Designing a small helical binder for LpoB

A proline near the start of the target chain lies among the side chains of two binder helices, its rigid ring offering a compact nonpolar surface. It belongs to LpoB, the penicillin-binding protein activator of Enterobacterales, and our binder is a 73-residue miniprotein.

Here is the target: MPPLPKMRVFNWAASIEPLVDNMLNVNNVVAGSVLLLDSVKNSTNGQLQSAKATEALHQKLASNKKFVLISANQLAAAKKKLGLSENDSLGSRTKAIGLARSAGAQYVLYSDIKGNVKAPTIDIQLMLVETGEILWSGEGVIGH

And here is the starting design: ESEARKVWKYYRRHLEYYRNSVKARRIILENGRAFVESELAAAAVMSKEDLRIYKYALRRIERELREVAREEA

Every structure, and every gain, loss or tie, is a computational estimate rather than a measurement.

That proline is target P5, and binder Y10, Y11, H14, I28 and N31 gather around it. The binder's second helix continues past the target loop at Q47 to Q49 and onto the target helix beginning at S50. We compare each candidate with the baseline, the best design so far.

We begin with E3->F in the binder's first helix, and predicted affinity is severely compromised. The glutamate rests against target N42 and hydrogen bonds to it, a bond phenylalanine cannot make. That loss may contribute, but the candidate has no reliably placed complex to inspect.

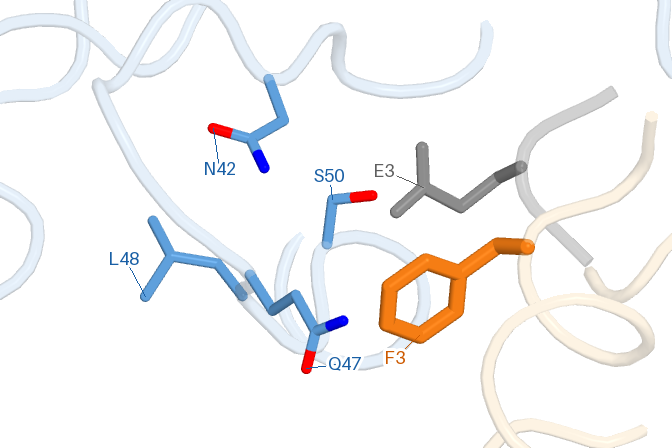
Binder E3->F beside target N42, Q47, L48 and S50, with the old side chain gray, the new one orange and target residues blue. Only one of the repeated predictions is pictured each time, with dashes for its possible hydrogen bonds; the text counts only contacts that most of the models share.

Put E1->Q, F35->L and M46->K on the binder, and computed affinity falls far below the baseline. In the second helix, leucine keeps the phenylalanine's contacts with target Q47, L48 and Q49 but loses M7. Binder Q1 stays peripheral, while K46 gains a backbone hydrogen bond to target K79. Elsewhere, binder Y10 and Y11 leave target P5, and binder E3 loses its bond to N42. We cannot assign the damage to one replacement.

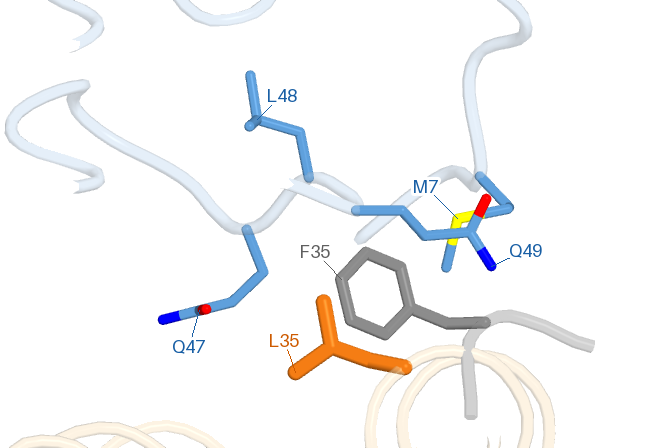
Binder F35->L with target M7, Q47, L48 and Q49.

The candidate with E1->S, Y11->L and A44->L is predicted to bind much less avidly than the baseline. Binder positions 1 and 44 only graze the target, before and after. Binder Y11 lies against target P5, whereas leucine finds no lasting partner. Aromatic rings pair well with proline, so this is a plausible cause, though it is not tested alone.

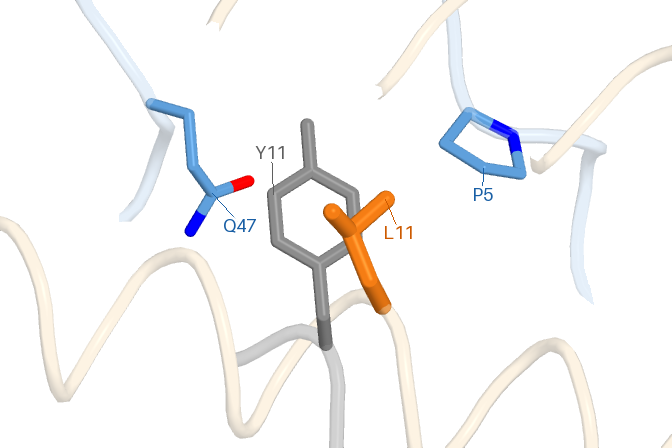
Binder Y11->L with target P5 and Q47.

For E3->R, predicted affinity is badly impaired. Arginine merely brushes target N42 and S50, the hydrogen bond to N42 disappears, and binder E39 loses its bonds to the backbone of target S50 and K52. Since phenylalanine also fares poorly, I infer that glutamate's size and hydrogen bonding suit this spot.

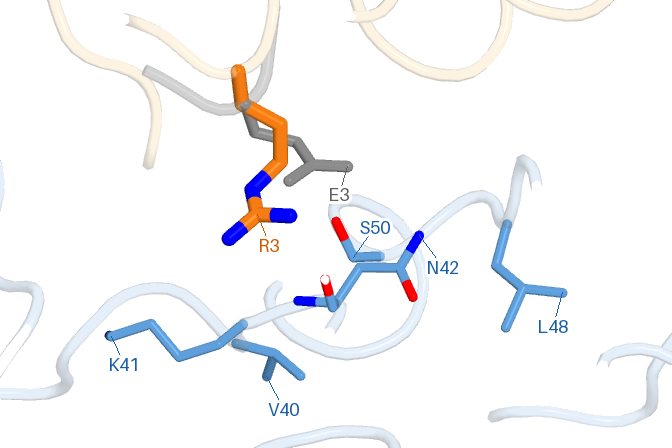
Binder E3->R with target V40, K41, N42, L48 and S50.

With E39->I in the second helix, modelled affinity decreases relative to the baseline. Isoleucine preserves contact with target Q49 and A51, but gives up the glutamate's hydrogen bonds to the backbone of S50, A51 and K52. The first turn of a helix exposes amide groups that welcome a carboxylate. New contacts from neighboring binder residues apparently cannot make up for that cap.

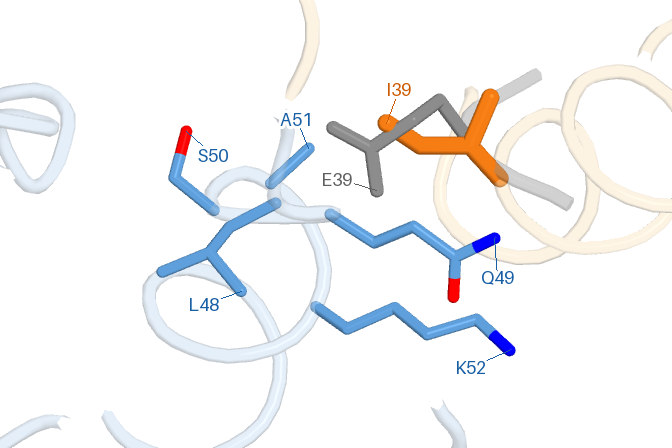
Binder E39->I with target residues L48 through K52.

The F35->A candidate is expected to bind far more weakly than the baseline. The ring spans target M7 and the Q47 to Q49 loop, while alanine scarcely reaches M7 and Q47. Binder S38 also loses its bond to target Q49, and binder E39 its bond to K52. A large side chain here probably both fills space and steadies its neighbors.

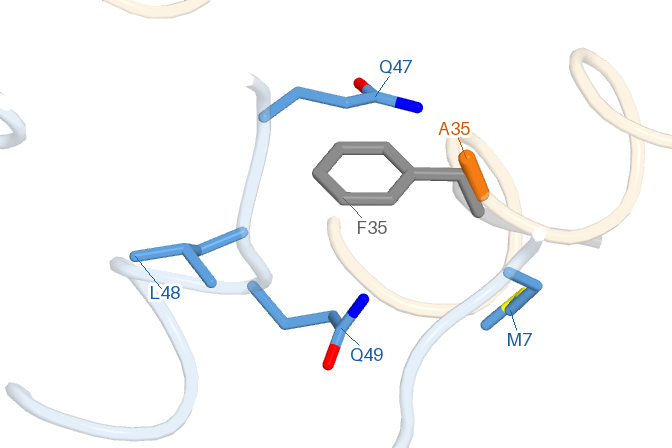
Binder F35->A with target M7, Q47, L48 and Q49.

For R5->A, A41->S and M46->L together, predicted affinity is improved. Binder position 5 has no stable contact in either form. In the second helix, S41 supplies a hydroxyl and bonds to target K52, where alanine only skimmed E55. In the following loop, L46 settles against target A51, which methionine hardly reached, and binder V45 trades target H58 for A51. Either the polar or the nonpolar gain could be responsible. All three replacements enter the baseline.

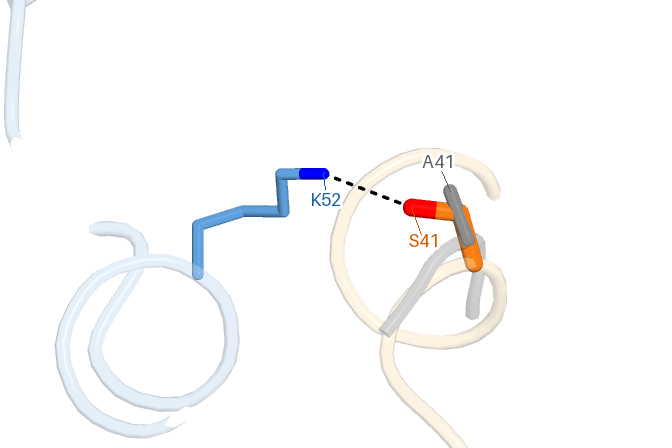
Binder A41->S with target K52.

With E1->S at the binder's tip, computed affinity roughly matches the baseline. A glancing contact with target N87 goes, as does a hydrogen bond from binder E49 to that residue. Neither seems to matter much, and we keep E1.

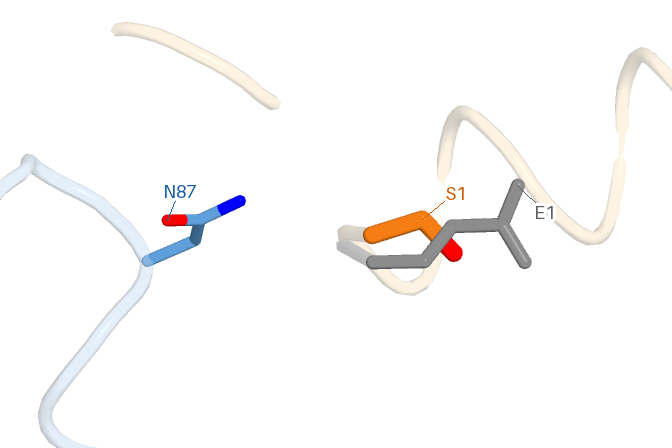
Binder E1->S with target N87.

The candidate carrying V7->P, F35->K and A42->R is predicted to bind far less avidly than the baseline. Beforehand, binder V7 touches target Q47, F35 covers Q47 to Q49, and A42 fits against A51, K52 and E55. Afterward, the binding arrangement is too uncertain to describe. Proline can disrupt a helix, lysine exchanges a ring for a charge, and arginine may crowd a tight space, so any could contribute.

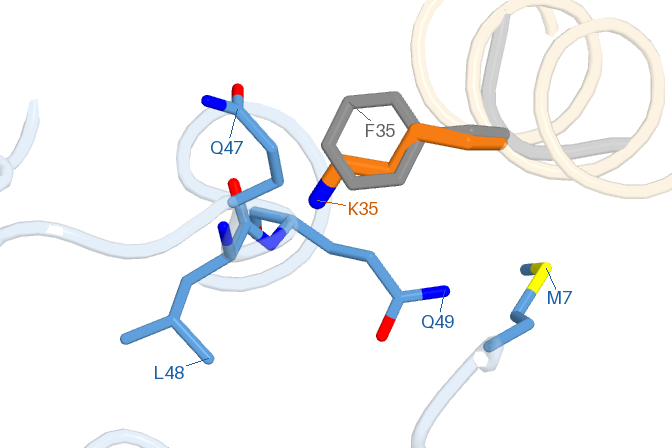
Binder F35->K, overlaid on the earlier design's pose, with target M7, Q47, L48 and Q49.

For N31->D in the second helix, predicted affinity improves. Asparagine contacts only target P5. Aspartate lies along P5, K6 and M7 and hydrogen bonds to the M7 backbone, while binder F35 regains contact with M7. The likely reason is that a carboxylate, at almost the same size, is a stronger acceptor for an exposed backbone amide. This replacement comes alone, so it earns the credit, and it joins the baseline.

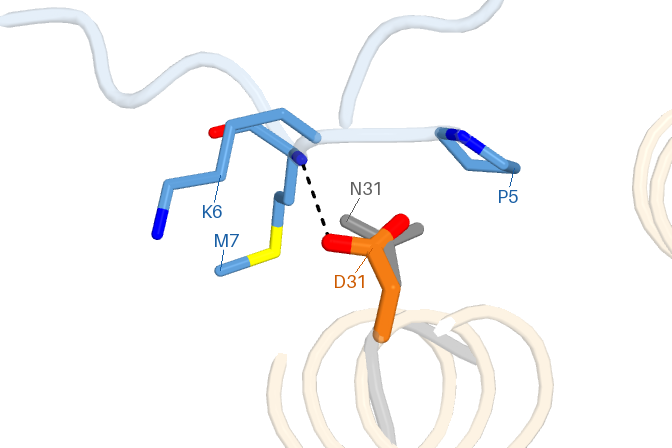
Binder N31->D with target P5, K6 and M7.

Put H14->F in the first helix, and modelled affinity is about level with the baseline. Phenylalanine gives up histidine's hydrogen bond to the target P3 backbone, keeps P2 and P5, and adds L4. The bond appears dispensable, but with no clear gain, H14 stays.

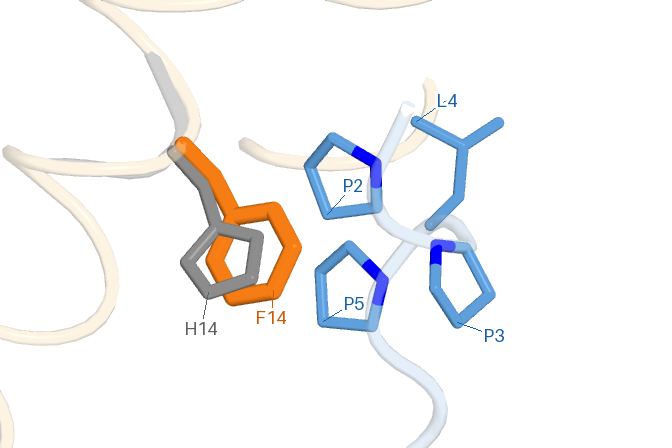
Binder H14->F with target P2, P3, L4 and P5.

The candidate with Y17->I, D31->L and E49->L is expected to bind much less tightly than the baseline. Binder position 17 keeps target P2 but loses M1, and position 49, in the third helix, still meets N87. Leucine at 31 retains only target P5, forfeiting K6, M7 and the backbone bond. That fits our reading of aspartate, although the other replacements may share the blame.

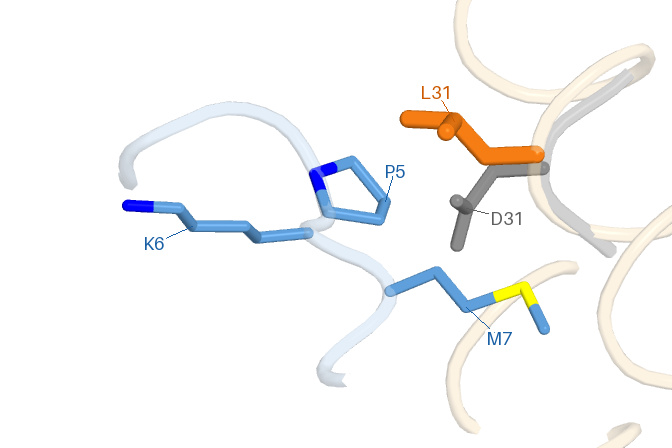
Binder D31->L with target P5, K6 and M7.

For L46->W, predicted affinity is reduced. Tryptophan still meets target A51, but binder S41 loses its bond to K52, and binder V45 comes away from A51 and T54. The bulky ring seems to disturb the fit around it.

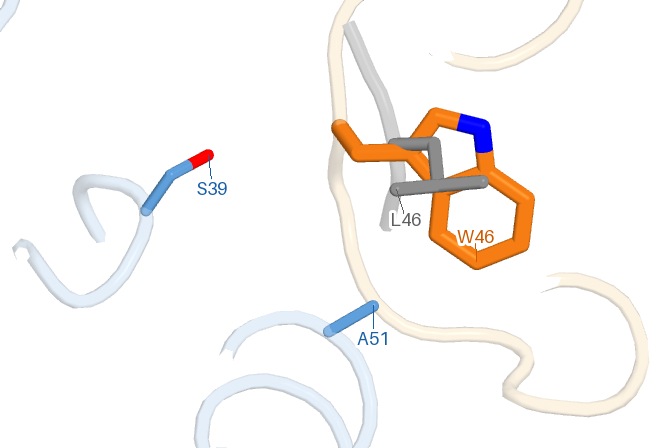
Binder L46->W with target S39 and A51.

With L46->V, computed affinity drops below the baseline. The shorter valine hardly reaches target A51, and farther away binder E3 loses hold of N42. Taken with tryptophan, this suggests that leucine offers enough reach without excess bulk.

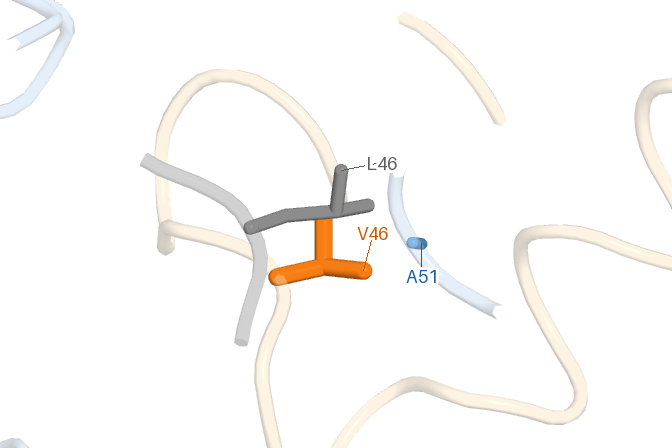
Binder L46->V with target A51.

The candidate with Y17->L, V45->T and R52->L is predicted to bind less avidly than the baseline. Binder position 17 again loses target M1. Threonine at 45 keeps T54 and E55 but exchanges valine's nonpolar contact with A51 for a hydrogen bond to its backbone. Binder position 52 has no lasting contact either way. Lost packing at 17 or 45 may be responsible, and an added hydrogen bond evidently guarantees no gain.

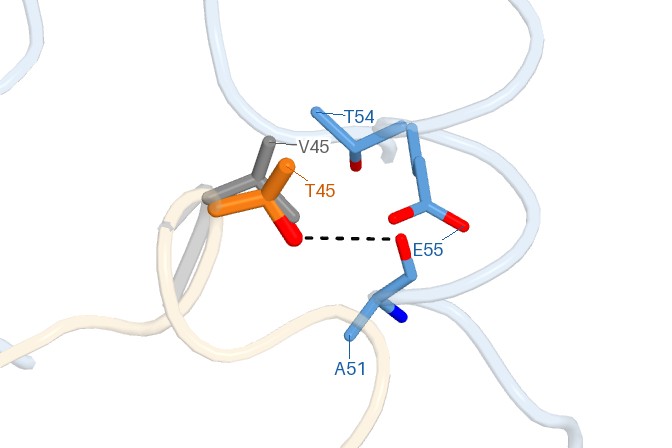
Binder V45->T with target A51, T54 and E55.

For binder K6->R, Y10->S and A34->N, predicted affinity is essentially unaltered. The new R6 and N34 only skim the target. Serine gives up tyrosine's contact with target P5 and most of that with Q47, but binder Y11 now reaches Q47, perhaps compensating. None is carried forward.

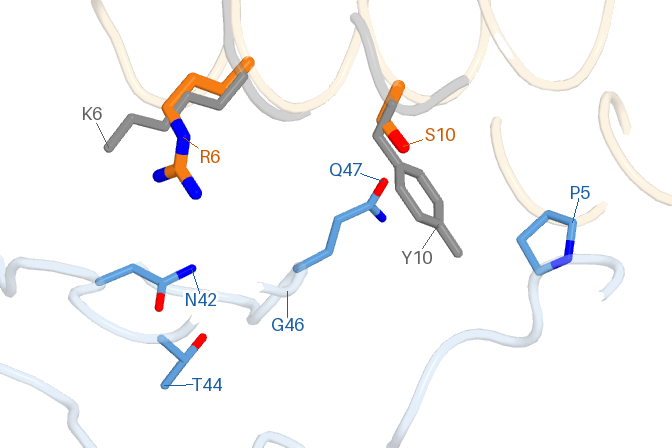
Binder Y10->S and K6->R with target P5, N42, T44, G46 and Q47.

With H14->A, modelled affinity stays close to the baseline. Alanine keeps target P5 while losing P2 and the bond to P3. The contacts do not explain why this costs so little, but neither the ring nor its bond seems essential. We retain histidine.

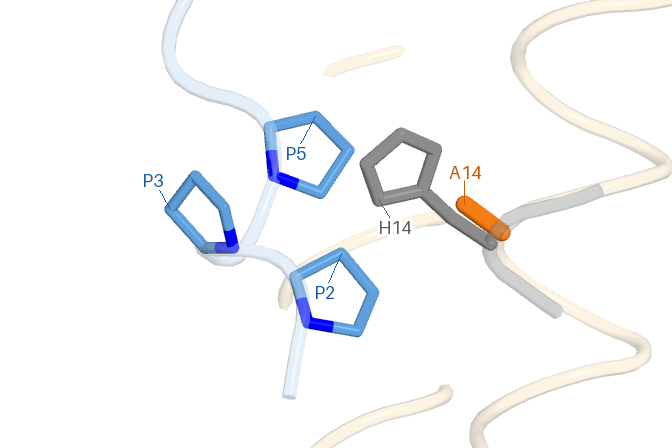
Binder H14->A with target P2, P3 and P5.

The E49->G candidate is expected to bind about as well as the baseline. Glutamate leans on target N87, whereas glycine makes only faint contact with E86 and N87. This edge of the interface probably contributes little, and the baseline stands.

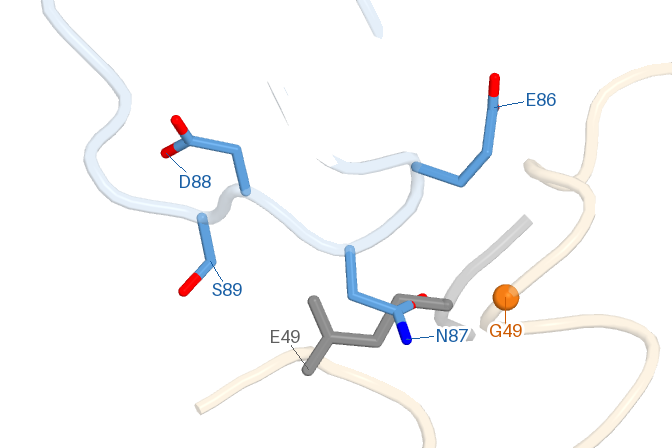
Binder E49->G with target E86, N87, D88 and S89.

The best design overall carries R5->A, N31->D, A41->S and M46->L. It is predicted to bind far better than the start, with a confidently modelled interface.

Here is its sequence: ESEAAKVWKYYRRHLEYYRNSVKARRIILEDGRAFVESELSAAAVLSKEDLRIYKYALRRIERELREVAREEA

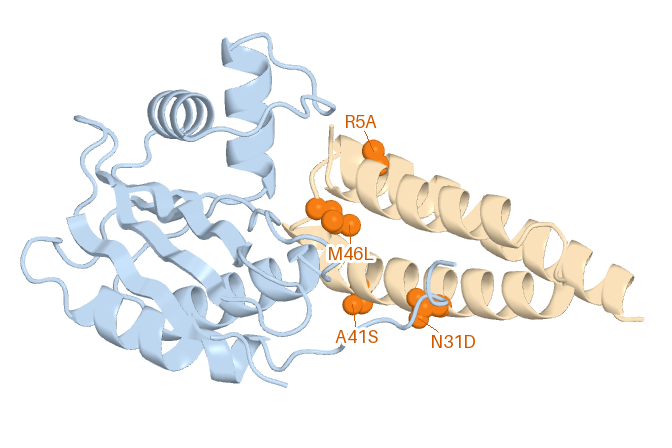
The whole final complex, with the target pale blue, the binder pale orange and side chains that differ from the start as orange spheres.

So what does this target want? The predictions favor carboxylates facing its exposed backbone: binder D31 at target M7, and binder E39 at the start of the S50 helix. Between them they favor the aromatic F35, bridging target M7 and the Q47 to Q49 loop. They also prefer glutamate at binder position 3, beside target N42, and a medium-sized leucine at 46, against target A51.

Less certainly, because the evidence comes from combined replacements, they favor binder tyrosines at 11 and 17 along the target's proline-rich tail, and serine at 41, alanine at 42 and valine at 45 along its helix. Binder positions 1, 14 and 49 look tolerant, and perhaps 6, 10 and 34 as well. The predictions argue against shrinking F35, replacing the acids at 3, 31 or 39 with nonpolar side chains, putting arginine at 3, or making position 46 either shorter or much bulkier.